Shaping a minibinder against guanylate kinase

The target was guanylate kinase, the enzyme that transfers a phosphate from ATP to GMP. Its site was broad, combining a lysine-rich helix, an exposed aromatic patch, and polar loops among scattered charges. The binder was a helical protein of 90 residues. All structures and binding effects here were computed rather than measured, and may be mistaken.

Target sequence: MSRPIVISGPSGTGKSTLLKKLFAEYPDSFGFSVSSTTRTPRAGEVNGKDYNFVSVDEFKSMIKNNEFIEWAQFSGNYYGSTVASVKQVSKSGKTCILDIDMQGVKSVKAIPELNARFLFIAPPSVEDLKKRLEGRGTETEESINKRLSAAQAELAYAETGAHDKVIVNDDLDKAYKELKDFIFAEK

Starting binder: RQTFDELIAELSERAREARAAGVSRPEQMEIVEELQSRALGFFERNPATDEVRQAMADAMRDIFGELLGDDPQMVRYFAYQMIKSLAPLQ

Predicted structure:
Amino acid sequence: MSRPIVISGPSGTGKSTLLKKLFAEYPDSFGFSVSSTTRTPRAGEVNGKDYNFVSVDEFKSMIKNNEFIEWAQFSGNYYGSTVASVKQVSKSGKTCILDIDMQGVKSVKAIPELNARFLFIAPPSVEDLKKRLEGRGTETEESINKRLSAAQAELAYAETGAHDKVIVNDDLDKAYKELKDFIFAEK
Amino acid sequence: RQTFDELIAELSERAREARAAGVSRPEQMEIVEELQSRALGFFERNPATDEVRQAMADAMRDIFGELLGDDPQMVRYFAYQMIKSLAPLQ
């Protein structure tokens, strides 16, 4: 089965735009893993599609058994992504896309059975990212500085060679071509 | 100081207007990032209970649906990303 692709990179780098293009161009080739939650389903949500809905006791057992790539507690509920859910996407004949941060990248690297490929989307520079975030006009200066500090940590980690490919997204069409070349050149 | 309900109404209107205007795919994703940023910014100005944070997550899922209604997989993706962003806010 095709290897999962971990995509990471700071917010504001156009990562979601690249993913939207990829899923639109290849509607049957890629999928996101289905996360698990202890939250009660909302009207219209489907178990196995929106979430795998589990009990608190089940979720805690899965934590003890190291079944999660990542998990968090939020508002009295638990949310997380499992190794099994990634494998399930591969079993369905699709390439699993995992959008996770630097800590998630380190976690997936420690799970060799996933055999993931690692892609990082970088801005042209931290200054270009700052200008883009400021141009939106939607955040305080303090919030922007926190995001830039986090982005610098992610860029430093990427500079260590942690990823199989780094794509600098300064031109969307060029970055998208590089994304496709990376994804489909696997042999 | 903007209330939770006033913010949600604004974000929902932003999403509906963009959908109706048929904005390009890159612009659509820029708007998603704008919506996320404005939602998270509420909690920098308005420390609130976990119940209000859950209400934000639920509202944002609906708002992403208004913007991206022809792409349910992307709605699920952004809804989960929103949960992850709200959880680290403590």

At the outset, the binder's second helix ran past target Thr17, Lys20 and Thr138. Its third and fourth helices flanked target Phe74, and the fourth also reached target Phe32 and Asp99. Each design made swaps in the binder and was compared with the current lead, initially this starting sequence.

The first design, Glu44→Arg + Ala87→Ser, left predicted binding about the same. Position 44 traded a hydrogen bond to target Ser143 for packing against Thr138 and Glu139. The new serine stayed on target Phe74 and bonded to the backbone of neighbouring Gln73. The binder shifted, and gains and losses may have cancelled.

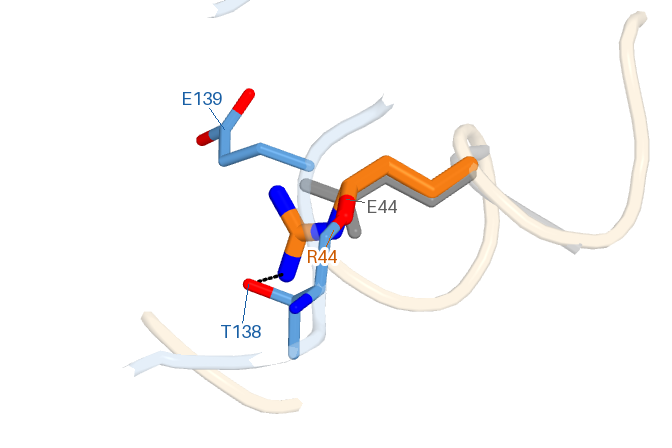
Glu44→Arg near target Thr138 and Glu139, with the old side chain gray, the new one orange and target residues blue. Dashes in these pictures mark polar contacts in a single prediction; the discussion ignores those that don't recur across predictions.

Arg38→Met, in the second helix, made no real difference to expected affinity. Methionine lay against target Thr138 as arginine had, suggesting that this contact did not need a charge.

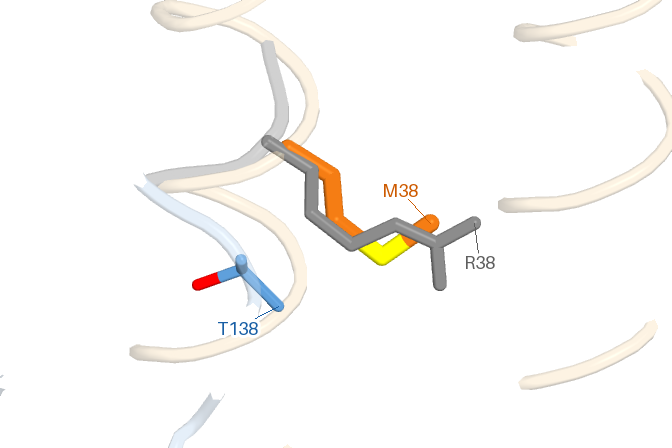
Arg38→Met beside target Thr138.

With Gln54→Asn + Arg61→Ala, in the third helix, the predicted effect was neutral. Position 54 moved from target Phe74 to Ser75. Alanine gave up salt bridges to target Glu45 and Asp50, but also removed a positive charge close to target Arg42, perhaps an even trade.

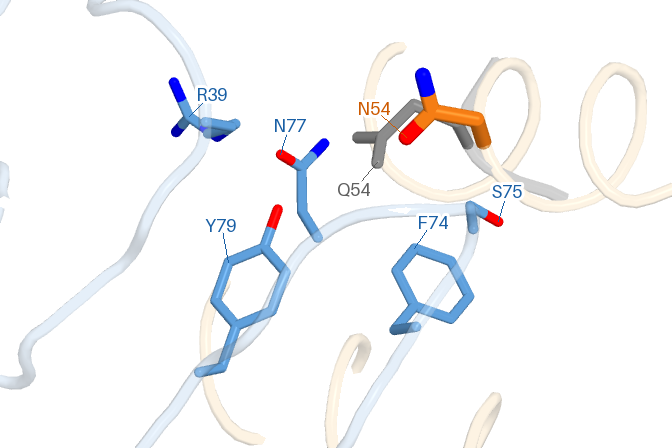
Gln54→Asn near target Phe74, Ser75 and Tyr79.

Arg53→Phe + Pro88→Ala was predicted to strengthen binding and became the current lead. Position 53 still met target Phe74, now offering one aromatic ring to another. Position 88 had no lasting target contact either way, but alanine suits a helix better than proline and may have steadied the fourth. The binder also shifted, and neither swap could be credited alone.

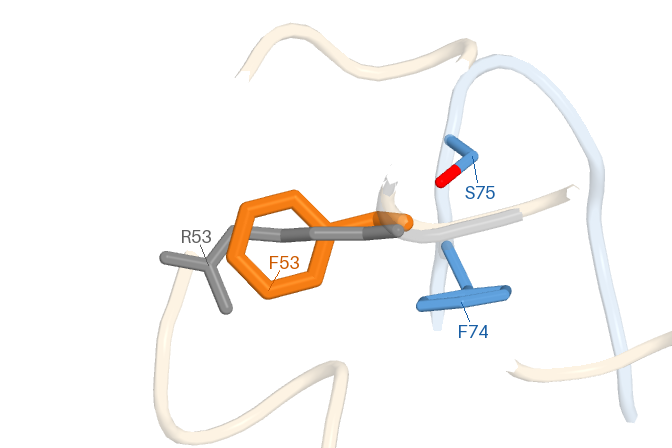
Arg53→Phe beside target Phe74 and Ser75.

Predicted binding held level with Gln36→Tyr + Tyr77→Phe. Position 36 lost its hydrogen bond to target Lys20. The ring at 77 stayed against target Phe23, Phe32 and Asp99 but lost its hydroxyl bond to that aspartate. Binder Gln81 bonded to the aspartate instead, possibly compensating.

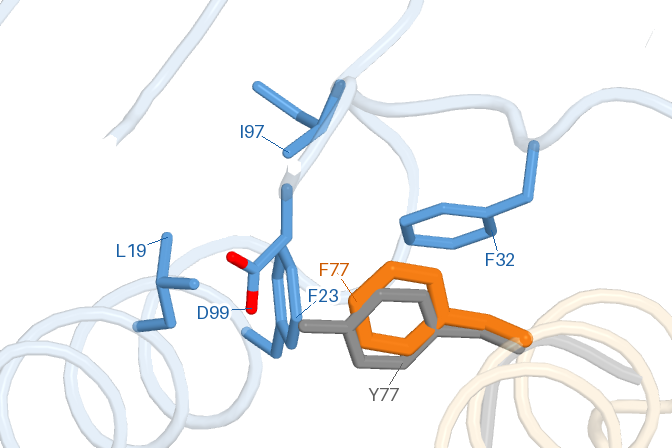
Tyr77→Phe among target Phe23, Phe32 and Asp99.

Arg25→Phe was neither a better nor a poorer predicted binder. Where arginine had touched target Ala24, the ring lay along Thr17, Lys20 and Lys21. The binder repositioned and its Val32 and Gln36 lost hold of target Lys20, which may have offset the new packing.

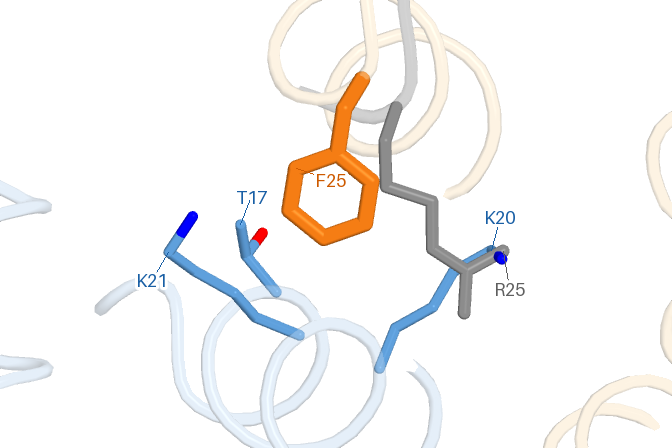
Arg25→Phe against target Thr17, Lys20 and Lys21.

Next came Glu44→Asp + Ala87→Phe, with expected affinity essentially unchanged. Glutamate had lacked a stable partner in the current lead, whereas aspartate hydrogen-bonded to target Thr138. The ring at 87 covered target Gln73 as well as Phe74, but binder Gln90 lost a bond to the backbone of target Ser75.

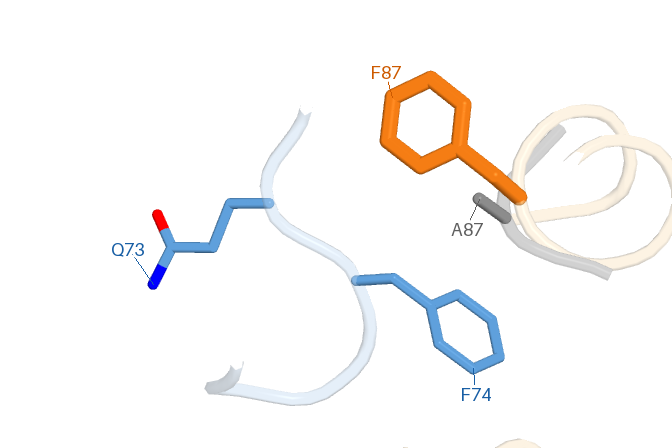
Ala87→Phe beside target Gln73 and Phe74.

Asp50→Glu + Ala57→Leu was predicted to weaken binding. Binder position 50 kept its packing and backbone hydrogen bond with target Ser75, while leucine reached beyond target Phe74 to Tyr79. The binder's Tyr80 lost contact with that tyrosine. Crowding by the larger side chains was plausible, though the contacts did not establish it.

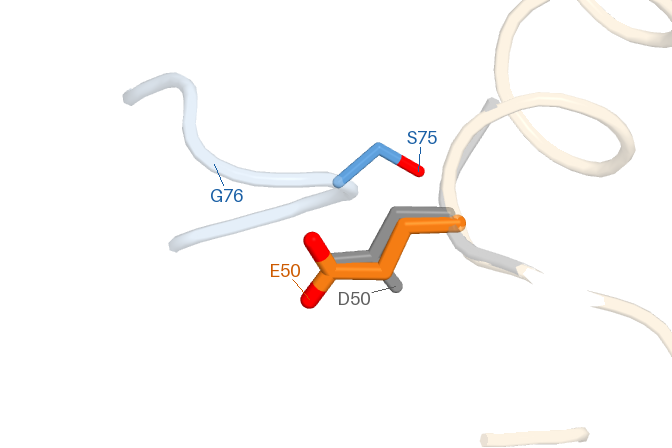
Asp50→Glu near target Ser75 and Gly76.

For Tyr77→Arg + Gln90→Val, predicted binding was weaker. Arginine stayed near target Phe32 and Asp99 but lost Phe23 and the hydrogen bond to the aspartate. Valine, at the binder's tip, gave up glutamine's packing on target Phe74 and its bonds to Ser75, and the binder shifted. Since phenylalanine had been tolerated at 77, losing the ring or the glutamine seemed likelier to matter than losing the hydroxyl.

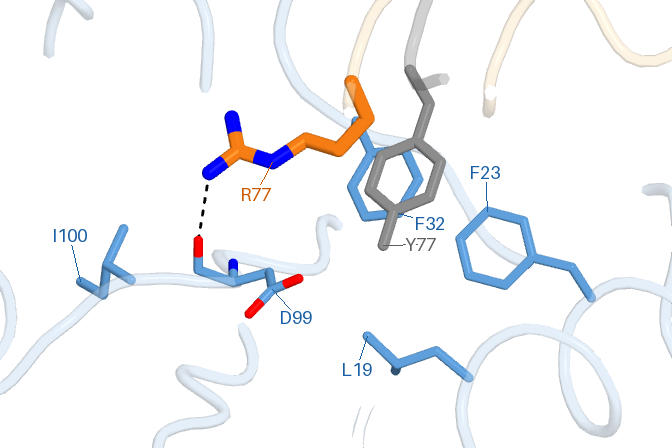
Tyr77→Arg among target Phe23, Phe32 and Asp99.

Ala87→Thr had no appreciable predicted effect. Alanine had rested on target Phe74, while threonine only grazed it and Gln73. Together with the serine and phenylalanine variants, this suggested a permissive position.

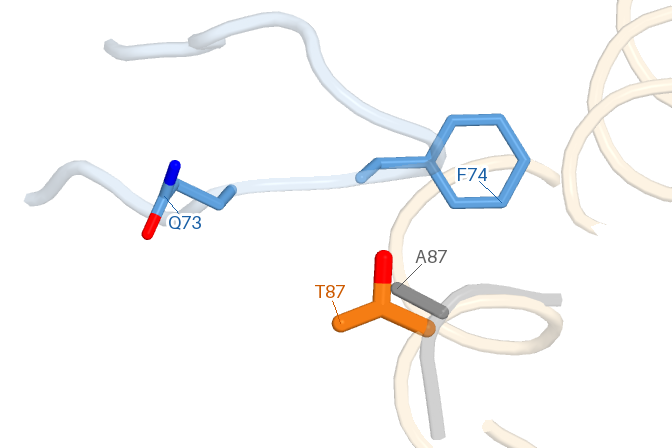
Ala87→Thr near target Gln73 and Phe74.

Ala57→Ile + Arg61→Phe was expected to reduce affinity sharply. Isoleucine kept alanine's contact with target Phe74. Phenylalanine replaced a salt bridge to target Asp50 with packing on Arg42 and Tyr51, and binder Asp58 and Arg76 lost contacts too. Arginine 61 had been removed before without penalty, so suspicion fell on the bulky, branched residue at 57 or on the new ring.

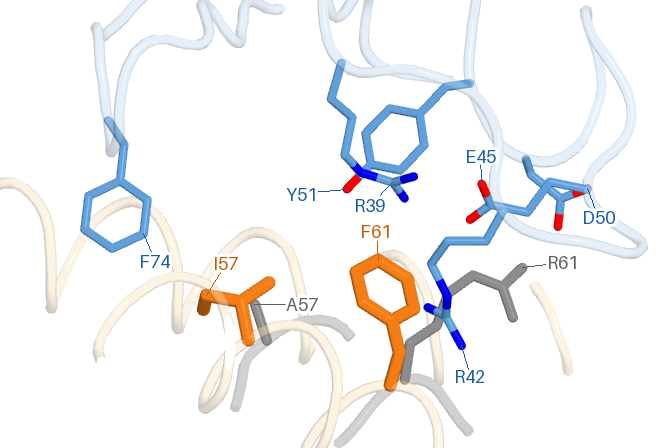
Arg61→Phe and Ala57→Ile with target Arg42, Asp50, Tyr51 and Phe74.

Arg61→Met + Tyr80→Leu was a comparable predicted binder to the current lead. Methionine exchanged the same salt bridge for packing on target Asp50 and Tyr51. Leucine lost tyrosine's contact with target Tyr79 and only brushed Ser35. A salt bridge between binder Asp58 and target Arg42 may have made up the difference.

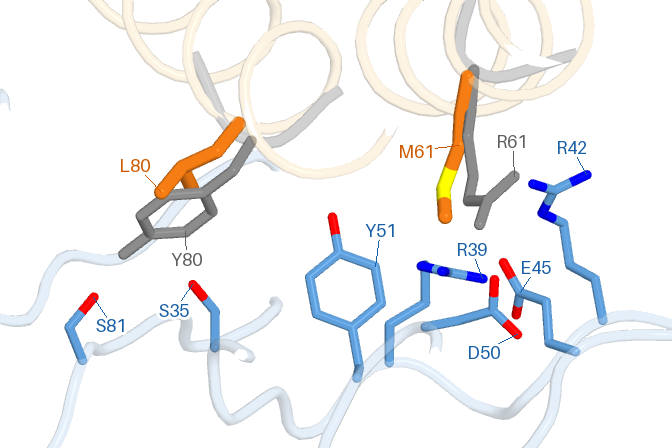
Arg61→Met and Tyr80→Leu near target Ser35, Asp50 and Tyr51.

Arg25→Asp was expected to enhance affinity, and this design became the current lead. Position 25 moved from target Ala24 to Lys20, while binder Pro26 and Met29 settled against target Thr17. No salt bridge appeared at 25, but a negative charge plausibly suited this lysine-rich helix. Phenylalanine had brought no gain there, so simply removing arginine seemed insufficient.

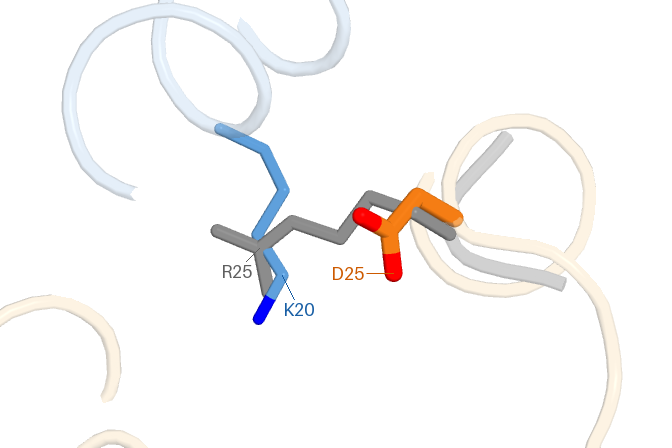
Arg25→Asp beside target Lys20.

Phe78→Leu left expected affinity where it was. The smaller side chain largely withdrew from target Ser16, and binder Tyr77 formed a hydrogen bond to that serine, perhaps covering the loss.

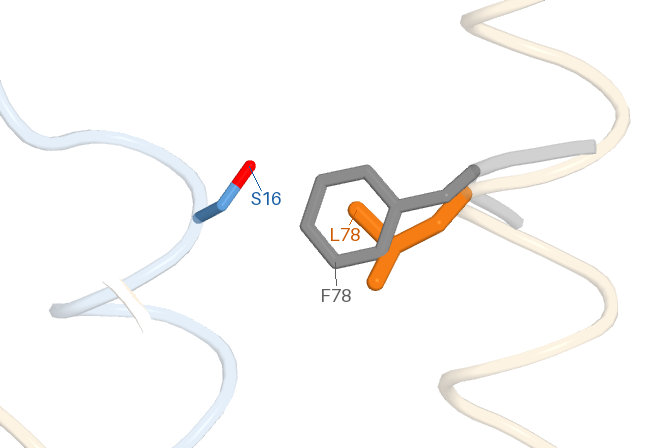
Phe78→Leu near target Ser16.

Nor did predicted binding move much with Gln54→Ser + Arg61→Tyr. Position 54 only skimmed the target around Phe74, before and after. Tyrosine dropped the salt bridge to target Asp50 and scarcely reached it. Tolerance of a ring at 61 pointed further toward isoleucine 57 as the earlier problem, without proving it.

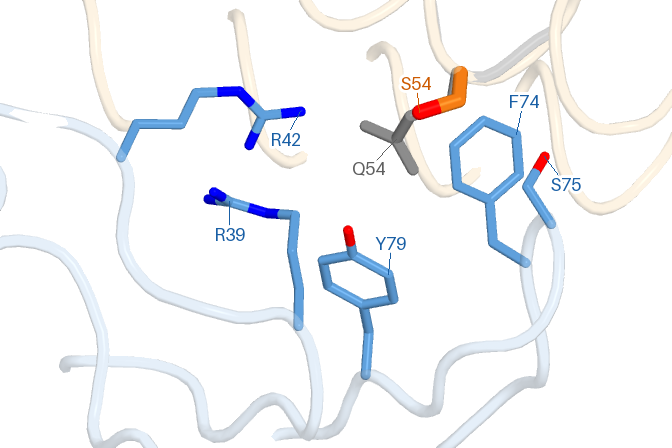
Gln54→Ser near target Arg42, Phe74 and Ser75.

The predicted effect of Asp25→Gln + Met29→Gln was negative. The glutamines made new hydrogen bonds, 25 to target Lys20 and 29 to target Ser16, but position 29 no longer packed against the lysine. Those bonds apparently did not repay the loss of a negative charge, a hydrophobic side chain, or both.

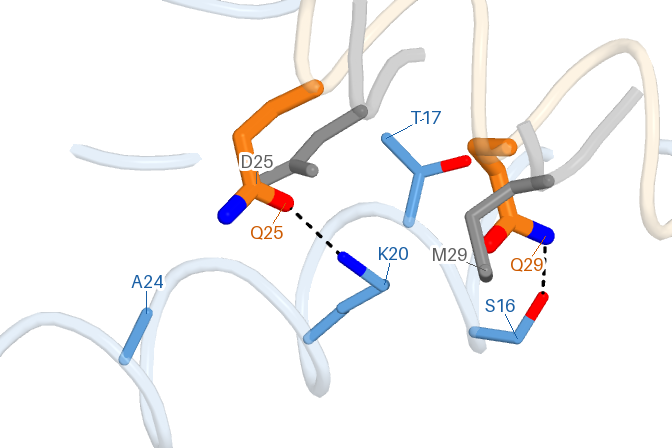
Met29→Gln and Asp25→Gln near target Ser16, Thr17 and Lys20.

Asp50→Asn was neutral for predicted binding. The binder's asparagine kept the packing and backbone hydrogen bond with target Ser75, an interaction that evidently did not need the charge.

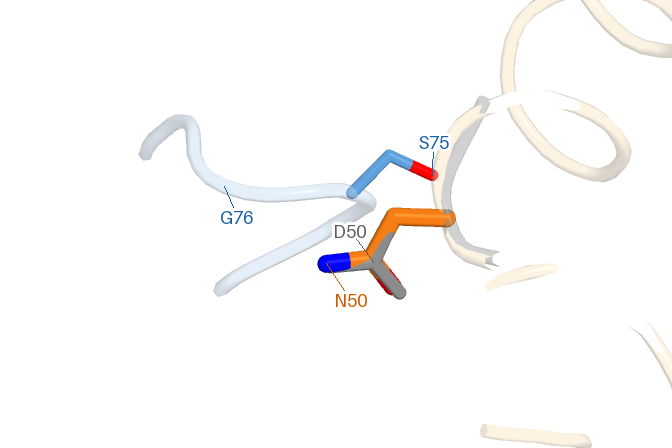
Asp50→Asn beside target Ser75 and Gly76.

With Gln28→Phe + Ile83→Leu, predicted binding was stronger, and the design became the current lead. Glutamine had hardly reached target Lys20, whereas phenylalanine packed against it and Thr17, plausibly using their nonpolar carbons. Leucine kept isoleucine's contacts with target Phe74 and Tyr79. Binder Asp25 now formed a salt bridge with target Lys21. The contacts changed most around 28, but the two swaps were never separated.

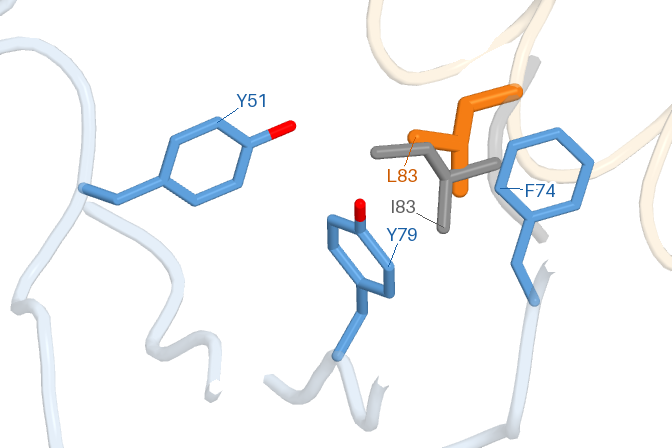
Ile83→Leu among target Tyr51, Phe74 and Tyr79.

That design was the best overall and a far better predicted binder than the start. It carried Arg25→Asp + Gln28→Phe + Arg53→Phe + Ile83→Leu + Pro88→Ala.

Final binder: RQTFDELIAELSERAREARAAGVSDPEFMEIVEELQSRALGFFERNPATDEVFQAMADAMRDIFGELLGDDPQMVRYFAYQMLKSLAALQ

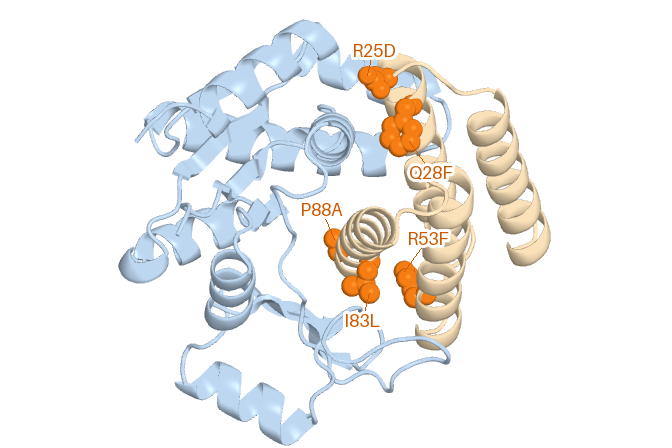
The final complex, with the target pale blue, the binder pale orange and side chains that differ from the start as orange spheres.

Taken together, the predictions favored an acidic residue at binder position 25, facing target Lys20 and Lys21, with hydrophobic Phe28 and Met29 beside target Thr17. Around target Phe74 they favored nonpolar packing from binder Phe53 and Leu83, a small residue at 57, and glutamine at 90 bonding to target Ser75. They also favored a ring at 77 against target Phe32, and alanine over proline at 88. Apart from Asp25, these preferences rested on paired swaps. The final model also held salt bridges from binder Glu30, Glu33, Asp58 and Lys84 to target Arg136, Arg147, Arg42 and Glu70 respectively, though those binder positions went untested.

Binder positions 38, 44, 54, 78 and 87 looked tolerant, as did 61 in most designs. The changes to avoid, judging from the poorer predicted binders, were added bulk at 57, loss of the ring at 77 together with the glutamine at 90, and trading charge and hydrophobic packing at 25 and 29 for extra hydrogen bonds.